Side-chain edits in a minibinder against RimM

The starting design is a 75-residue minibinder modelled against ribosome maturation factor RimM from Bacillaceae. It sits with three strands and its third helix against a patch of target strands and loops. Every structure and binding outcome here comes from computation, not from experiment.

Target sequence: MEWFNVGTIVNTHGVRGEVRVKSVSDFEEDRFQPGQEVYVEKPETETGYEPLVIKSSRPHKQFILLTFEGFHSIDDVDWMKNAALSVPETALAPLEETEYYFHEIIDADVYTEEGSHLGYVKEILTPGANDVWVVEPAEGRQDILIPYIEEVVQQVDVAEKRITVRVMKGMLPE

Starting design: MKIYMLTLEEALELVKEDPKEYKKILKRIEEIMKENPKAKYVLLKIEDDGEAEIFAYYESEEFVEVLRKALGQNQ

The two are predicted to dock like this:
């Protein structure tokens, strides 16, 4: 069974069992809705994880505040500090054919249609309209920004972690 | 973190509003003008703690408009 990290509990919040979670950017709003099941890292268990059911979820600064069914005080959750929150692969939402998860794109190598290596994806910006992939350049000093649009992204090979792009005028630094 | 596509003129106006806060931005603009005198646009990143940095620059409006649309900055 494969496990996918969806966030990290960075600390407790207050005394009534809330925890502060720094989320991974994939599907965070859907992942952390009340009623959703997530798994907290607990090394002493057979799987290394303990299932939790989200009771409440609210934004707080750069974090998400979660409470869990059955966990009512700081004493119930204090052990969770710095633990990973994960889901099994079977809990991942179905995707449209052209959609990709964060983990499928991060660290992928990026090439032009001509085969030149541009670098690898180090960060994904999700500003609303289209995702923008930030490439650590193989050469040069300036990050390369790849908007995820049909005109630019020609192929994504998830198995090989290889992305092919069509270079637009102005996209690459001179 | 928030990302803004600015003209160099807009970035300079930002610096004038708070020169102490944006001292590093002004220095970066000066470096960019030396590296590429044809540069017209910059990408500004502002972290959650308020730290601001220019992390890319461009000459061409065509690609900049593509990035503005992706970043949701056409309004």
């Amino acid at each position: 069974m494969e496990w996918f990290n969806v966030g990290t509990i960075v600390n407790t919040h207050g005394v009534r069992g809330e925890v502060r979670v720094k989320s991974v950017s994939d599907f965070e709003e859907d992942r952390f809705q009340p009623g959703q099941e997530v798994y907290v890292e607990k090394p002493e268990t057979e799987t290394g994880y303990e299932p939790l059911v989200i009771k409440s979820s609210r934004p707080h600064k750069q974090f998400i505040l979660l409470t869990f069914e059955g966990f009512h005080s700081i004493d119930d959750v204090d052990w969770m500090k710095n633990a990973a929150l994960s889901v099994p692969e079977t809990a991942l939402a179905p995707l449209e054919e052209t959609e990709y998860y964060f983990h499928e794109i991060i660290d992928a190598d990026v090439y032009t249609e001509e085969g030149s290596h541009l670098g690898y994806v180090k960060e994904i910006l999700t500003p609303g309209a289209n995702d923008v992939w930030v490439v650590e350049p193989a050469e040069g000093r300036q990050d390369i920004l790849i908007p995820y649009i049909e005109e630019v992204v020609q192929q994504v090979d998830v198995a090989e972690k290889r992305i092919t792009v069509r270079v637009m005028k102005g996209m690459l630094p001179e | 973190m928030k990302i803004y596509m600015l003209t160099l003129e807009e970035a300079l106006e930002l610096v004038k509003e708070d020169p102490k806060e944006y001292k590093k931005i002004l220095k970066r603009i000066e470096e960019i003008m030396k590296e590429n005198p044809k540069a017209k646009y910059v990408l500004l990143k502002i972290e959650d703690d308020g730290e601001a940095e220019i992390f890319a620059y461009y000459e061409s409006e065509e690609f900049v408009e593509v990035l503005r649309k992706a970043l949701g900055q056409n309004q």

On the binder's strands, Ile3 rests against target Leu125, Leu43 and Phe55 meet target Leu145, and Ala56 and Tyr57 engage target Gln142. On the helix, Phe63, Val66 and Leu67 gather around target Pro147, Ala70 forms a backbone hydrogen bond with target Asn130, and Leu71 touches target Pro127. Each round edits the best binder so far, called the baseline.

In round 1, the Glu62Asn variant shows greatly reduced predicted binding. Binder Glu62, on the third helix, only grazes target Met168 and Lys169, yet the variant cannot be placed reliably on the target. Losing a negative charge near the lysine may matter, although such light contact hardly explains so large an effect. The edit is dropped.

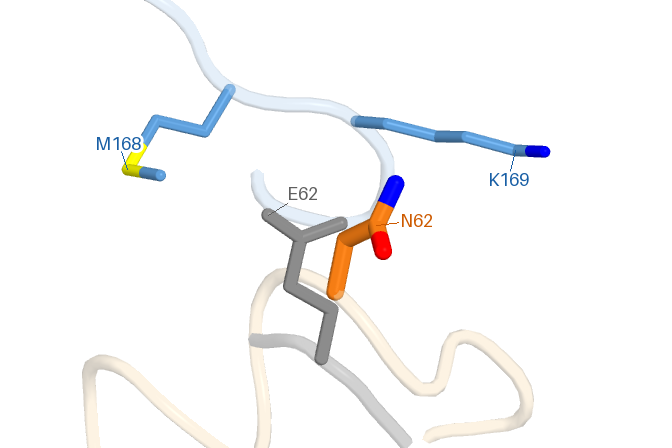
Glu62Asn beside target Met168 and Lys169, with the old side chain gray, the new one orange and target residues blue. Only one of the repeated predictions is pictured each time, with dashes for its possible hydrogen bonds; the text follows the consensus of the predictions, so the two can differ.

With Ser60Leu + Glu62Arg, in round 2, the modelled complex seems far more loosely bound. Binder Ser60 starts in a loop at the edge of target Lys169 and Gly170, and again no dependable arrangement emerges for the variant. Arginine could repel the lysine and leucine could crowd the loop, but their effects cannot be separated. Neither is kept.

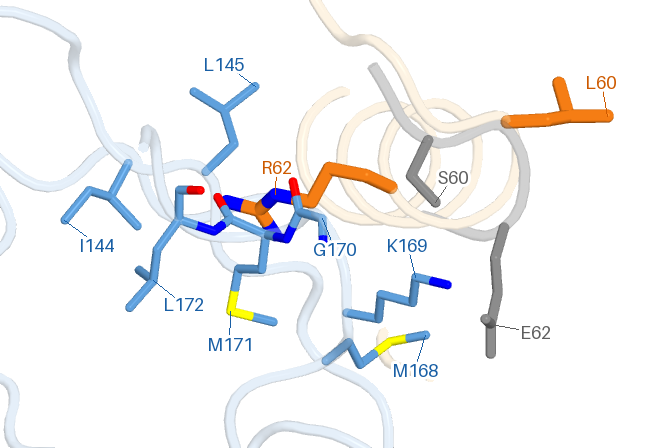
Ser60Leu + Glu62Arg laid onto the baseline pose, near target Met168, Lys169, Gly170 and Met171.

Phe63Tyr, in round 3, is predicted to make the binder neither tighter nor looser than the baseline. Binder Phe63 lies against target Pro147, Met168, Gly170 and Met171. Tyrosine gives up the proline contact and hydrogen bonds to the backbone of target Leu145, apparently an even trade. Phe63 stays.

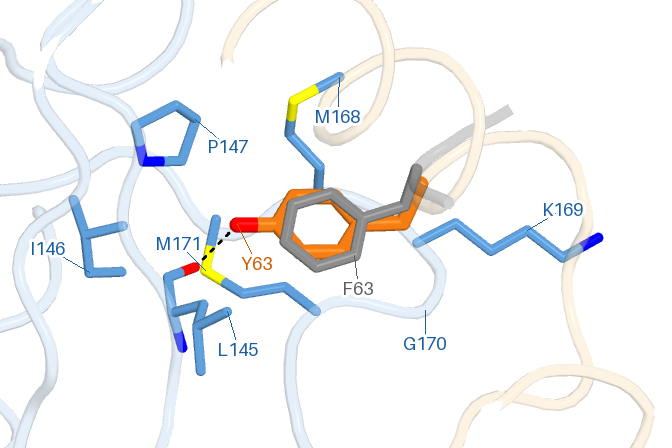
Phe63Tyr among target Leu145, Pro147, Met168, Gly170 and Met171.

In the presence of Leu43Ala + Phe55Leu, in round 4, predicted binding appears greatly enhanced. Both original strand residues lean on target Leu145. Afterwards, Ala43 scarcely reaches it, while Leu55 lies against target Asp143 and forms a backbone-to-backbone hydrogen bond with it. Binder Met1 also gains target Glu123 and Leu125, and binder Leu71 leaves target Pro127. Smaller side chains may let the two backbones approach, though neither edit can be credited alone. The pair enters the baseline.

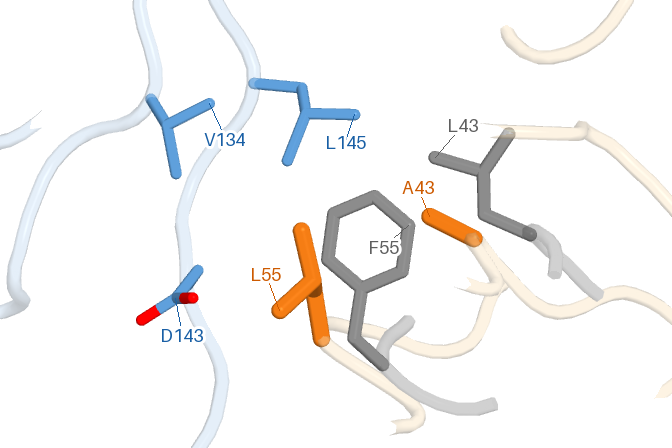
Leu43Ala + Phe55Leu facing target Val134, Asp143 and Leu145.

Computed for Phe63Gln + Leu71Met in round 5: weaker binding. Binder Gln63 keeps target Gly170 and hydrogen bonds to the backbone of target Leu172, but loses Pro147 and both methionines. Binder Met71 touches target Val132, as the leucine does. The binder shifts and loses its backbone bond to target Asp143. Removing the ring from a nonpolar patch is a plausible cause, but it is not isolated here. Both edits are dropped.

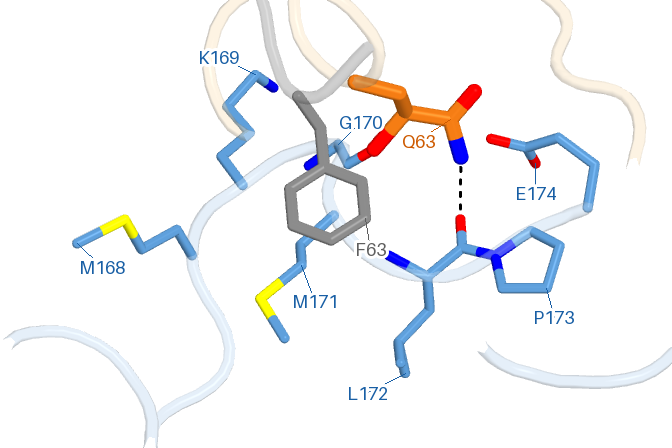
Phe63Gln near target Met168, Gly170, Met171 and Leu172.

Round 6 models Ala56Ser, which appears to impair binding. Binder Ala56, on the third strand, sits against target Gln142, whereas serine only brushes Gln142, Asp143 and Leu145. A salt bridge between binder Glu35 and target Arg141 also disappears. The hydroxyl may be giving up water without finding a partner. Ala56 stays.

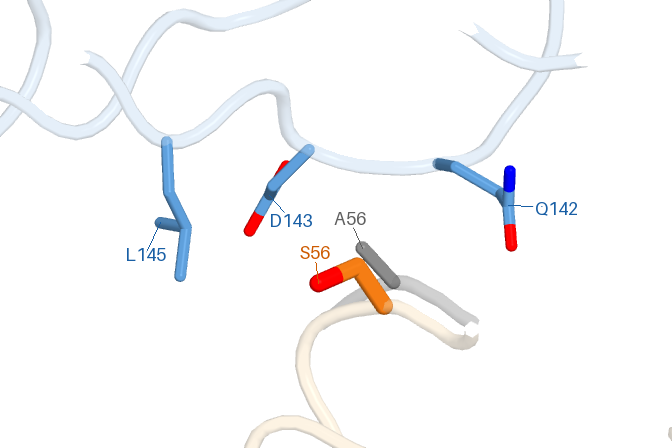
Ala56Ser beside target Gln142, Asp143 and Leu145.

In round 7, the Leu67Gly variant shows essentially unchanged predicted binding. Binder Leu67 reaches from the helix to target Leu145 and Pro147, while glycine makes no lasting contact. However, binder Leu55 and Ala56 now meet Leu145, and binder Ile3 gains target Pro127, which may compensate. The baseline keeps Leu67.

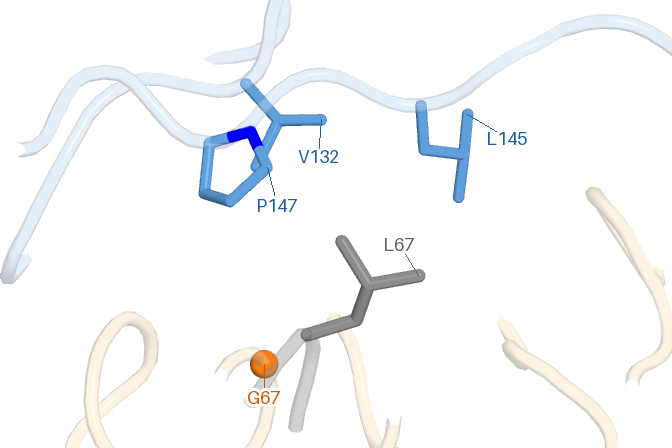
Leu67Gly facing target Val132, Leu145 and Pro147.

With Tyr58Asn, in round 8, the modelled complex seems much more loosely bound. Binder Tyr58, on the third strand, only skims target Leu145, Gly170 and Met171. Asparagine hydrogen bonds to target Glu174, but the backbone bond between binder Leu55 and target Asp143 is lost. The ring may help position the strand, and asparagine generally favors strands less than tyrosine does. The edit is dropped.

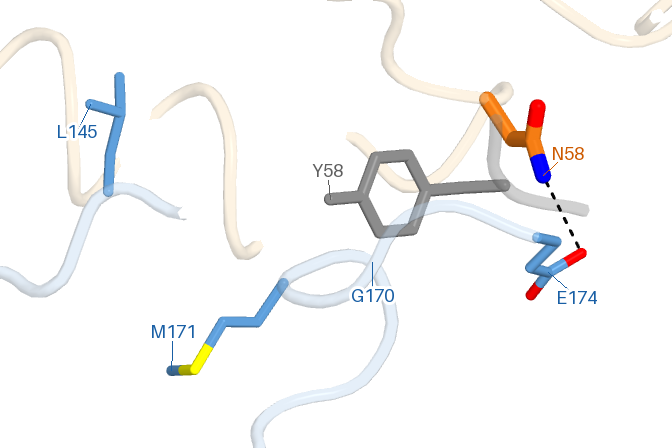
Tyr58Asn near target Leu145, Gly170, Met171 and Glu174.

Leu71Ile, in round 9, is predicted to make a tighter binder than the baseline. This helix side chain moves from target Val132 to Pro127. Binder Ile3 also reaches Pro127, and binder Leu55 and Ala56 settle against target Leu145. Those three secondary contacts also arise with Leu67Gly, without net benefit, so the branched isoleucine's own fit against the proline may be what counts. The edit joins the baseline.

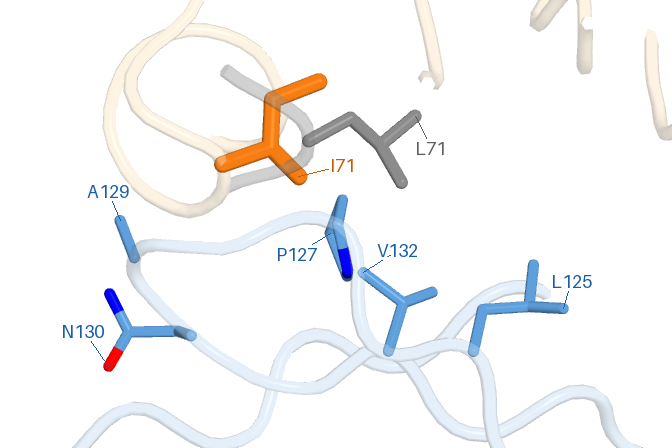
Leu71Ile among target Leu125, Pro127, Asn130 and Val132.

In the presence of Ile3Val, in round 10, predicted binding appears unaffected. Both side chains reach from the binder's first strand to target Leu125 and Pro127, so isoleucine's extra carbon seems to add little. Ile3 is retained.

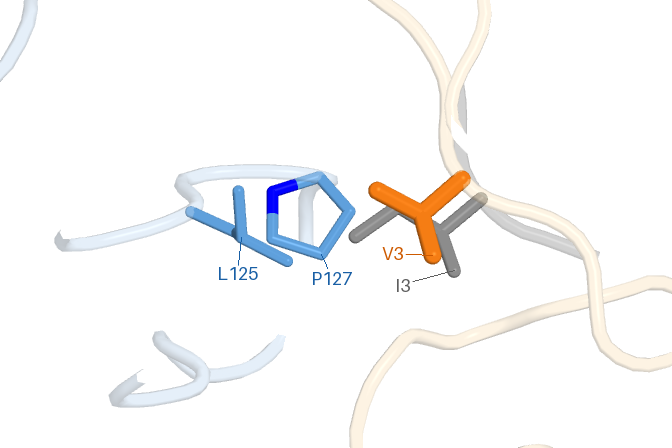
Ile3Val beside target Leu125 and Pro127.

Computed for Tyr58Gln in round 11: much weaker binding. Of the tyrosine's faint contacts with target Leu145, Gly170 and Met171, only Gly170 remains, and binder Leu55 loses Leu145. Two different amides have now fared badly here, suggesting a supporting role for the ring that its direct contacts do not reveal. Tyr58 stays.

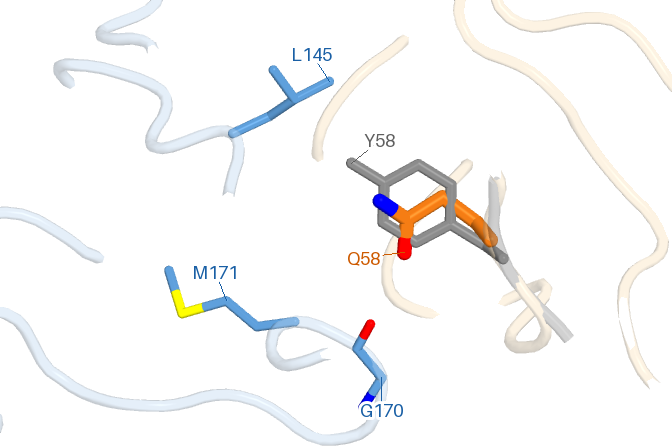
Tyr58Gln near target Leu145, Gly170 and Met171.

Round 12 models Tyr57Gln, which appears to impair binding. Binder Tyr57 lies against target Gln142 and hydrogen bonds to it through its own backbone. Glutamine preserves both interactions and adds another hydrogen bond to Gln142, so the contacts do not explain the decline. The edit is dropped.

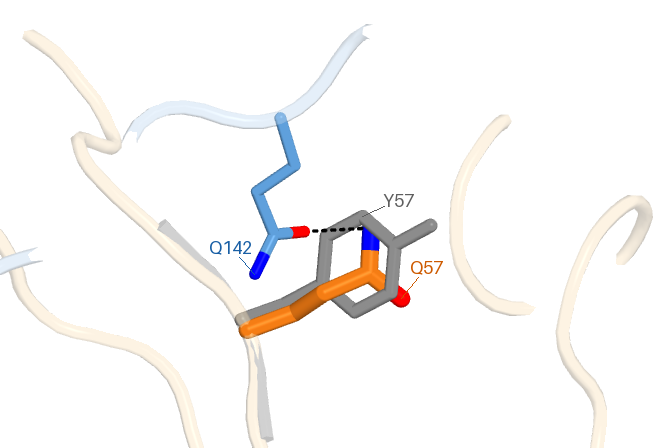
Tyr57Gln beside target Gln142.

In round 13, the Ile3Leu + Leu55Tyr variant shows about the same predicted binding as the baseline. Binder Leu3 keeps target Leu125 and Pro127 and adds Val132. Binder Tyr55 keeps target Leu145, spreads over Glu123, Leu125, Val134 and Asp143, and hydrogen bonds to Glu123. The wider footprint brings no net gain, and the pair is not adopted.

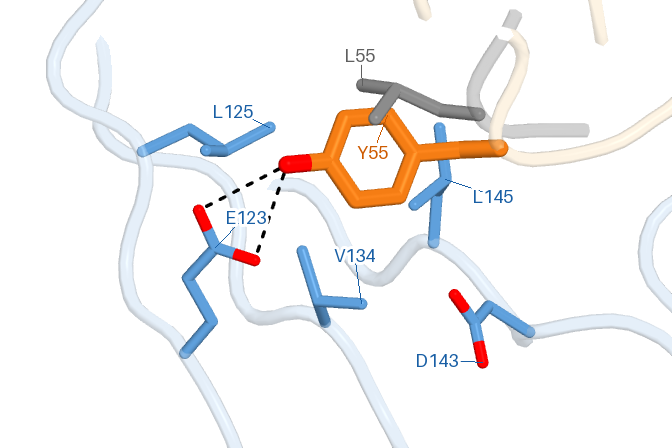
Leu55Tyr among target Glu123, Leu125, Val134, Asp143 and Leu145.

With Ile3Leu alone, in round 14, the modelled complex seems more tightly bound. Leucine again adds target Val132 to Leu125 and Pro127, and binder Met1 gains Pro127. Branching farther from the backbone probably suits this nonpolar patch. Comparison with the previous round suggests that Leu55Tyr cancels the benefit despite its added contacts. Ile3Leu joins the baseline.

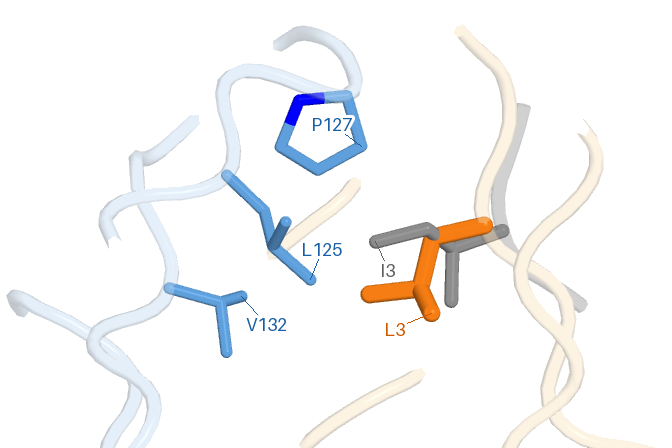
Ile3Leu facing target Leu125, Pro127 and Val132.

Val66Leu, in round 15, is predicted to leave the binder neither tighter nor looser. Binder Val66 touches target Met168 from the helix, and leucine extends to target Ile149 as well. The position seems to accept either aliphatic side chain, and Val66 stays.

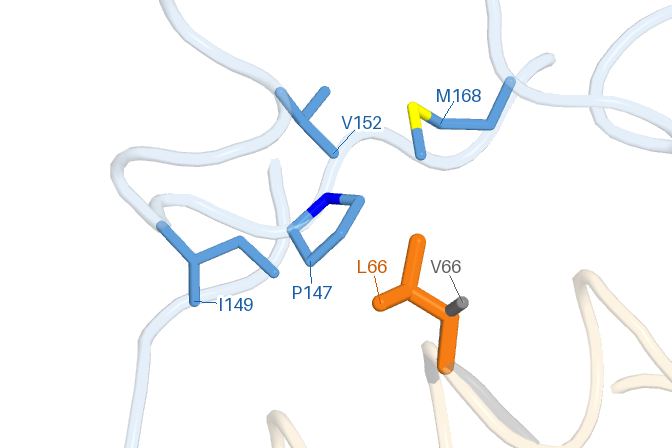
Val66Leu near target Pro147, Ile149, Val152 and Met168.

The best design overall comes from round 14. It carries Ile3Leu + Leu43Ala + Phe55Leu + Leu71Ile, has a confidently modelled interface, and is predicted to bind far better than the start.

Final design: MKLYMLTLEEALELVKEDPKEYKKILKRIEEIMKENPKAKYVALKIEDDGEAEILAYYESEEFVEVLRKAIGQNQ

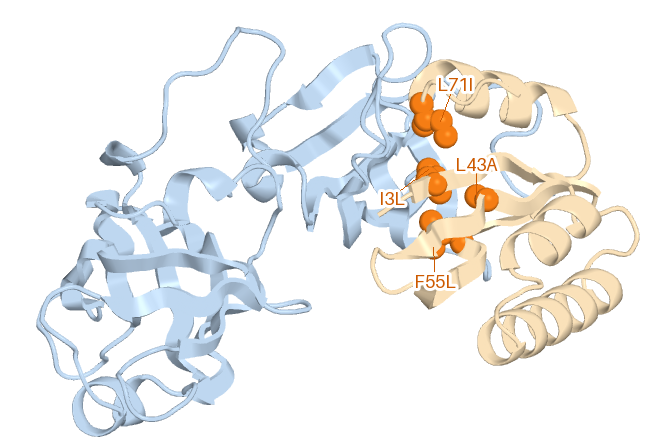
The whole final complex, with the target pale blue, the binder pale orange and side chains that differ from the start as orange spheres.

The predictions favor a binder that covers this target's nonpolar patches with well-fitted side chains. Around target Leu125, Pro127 and Val132, they prefer leucine at binder position 3 and isoleucine at 71. Near target Leu145, they prefer the smaller binder pair Ala43 and Leu55. Against target Pro147, Met168 and Met171, they favor an aromatic ring at binder position 63, either phenylalanine or tyrosine, while positions 66 and 67 tolerate the changes tried. Backbone hydrogen bonds from binder Tyr57 and Ala70 to target Gln142 and Asn130, respectively, accompany this packing.

The predictions also favor keeping binder Ala56, Tyr57 and Tyr58, along with the acidic Glu62 near target Lys169. They argue against serine at 56, amides in place of those tyrosines, and asparagine at 62. A lightly contacting residue is not necessarily free to change, and an added hydrogen bond does not by itself improve predicted binding.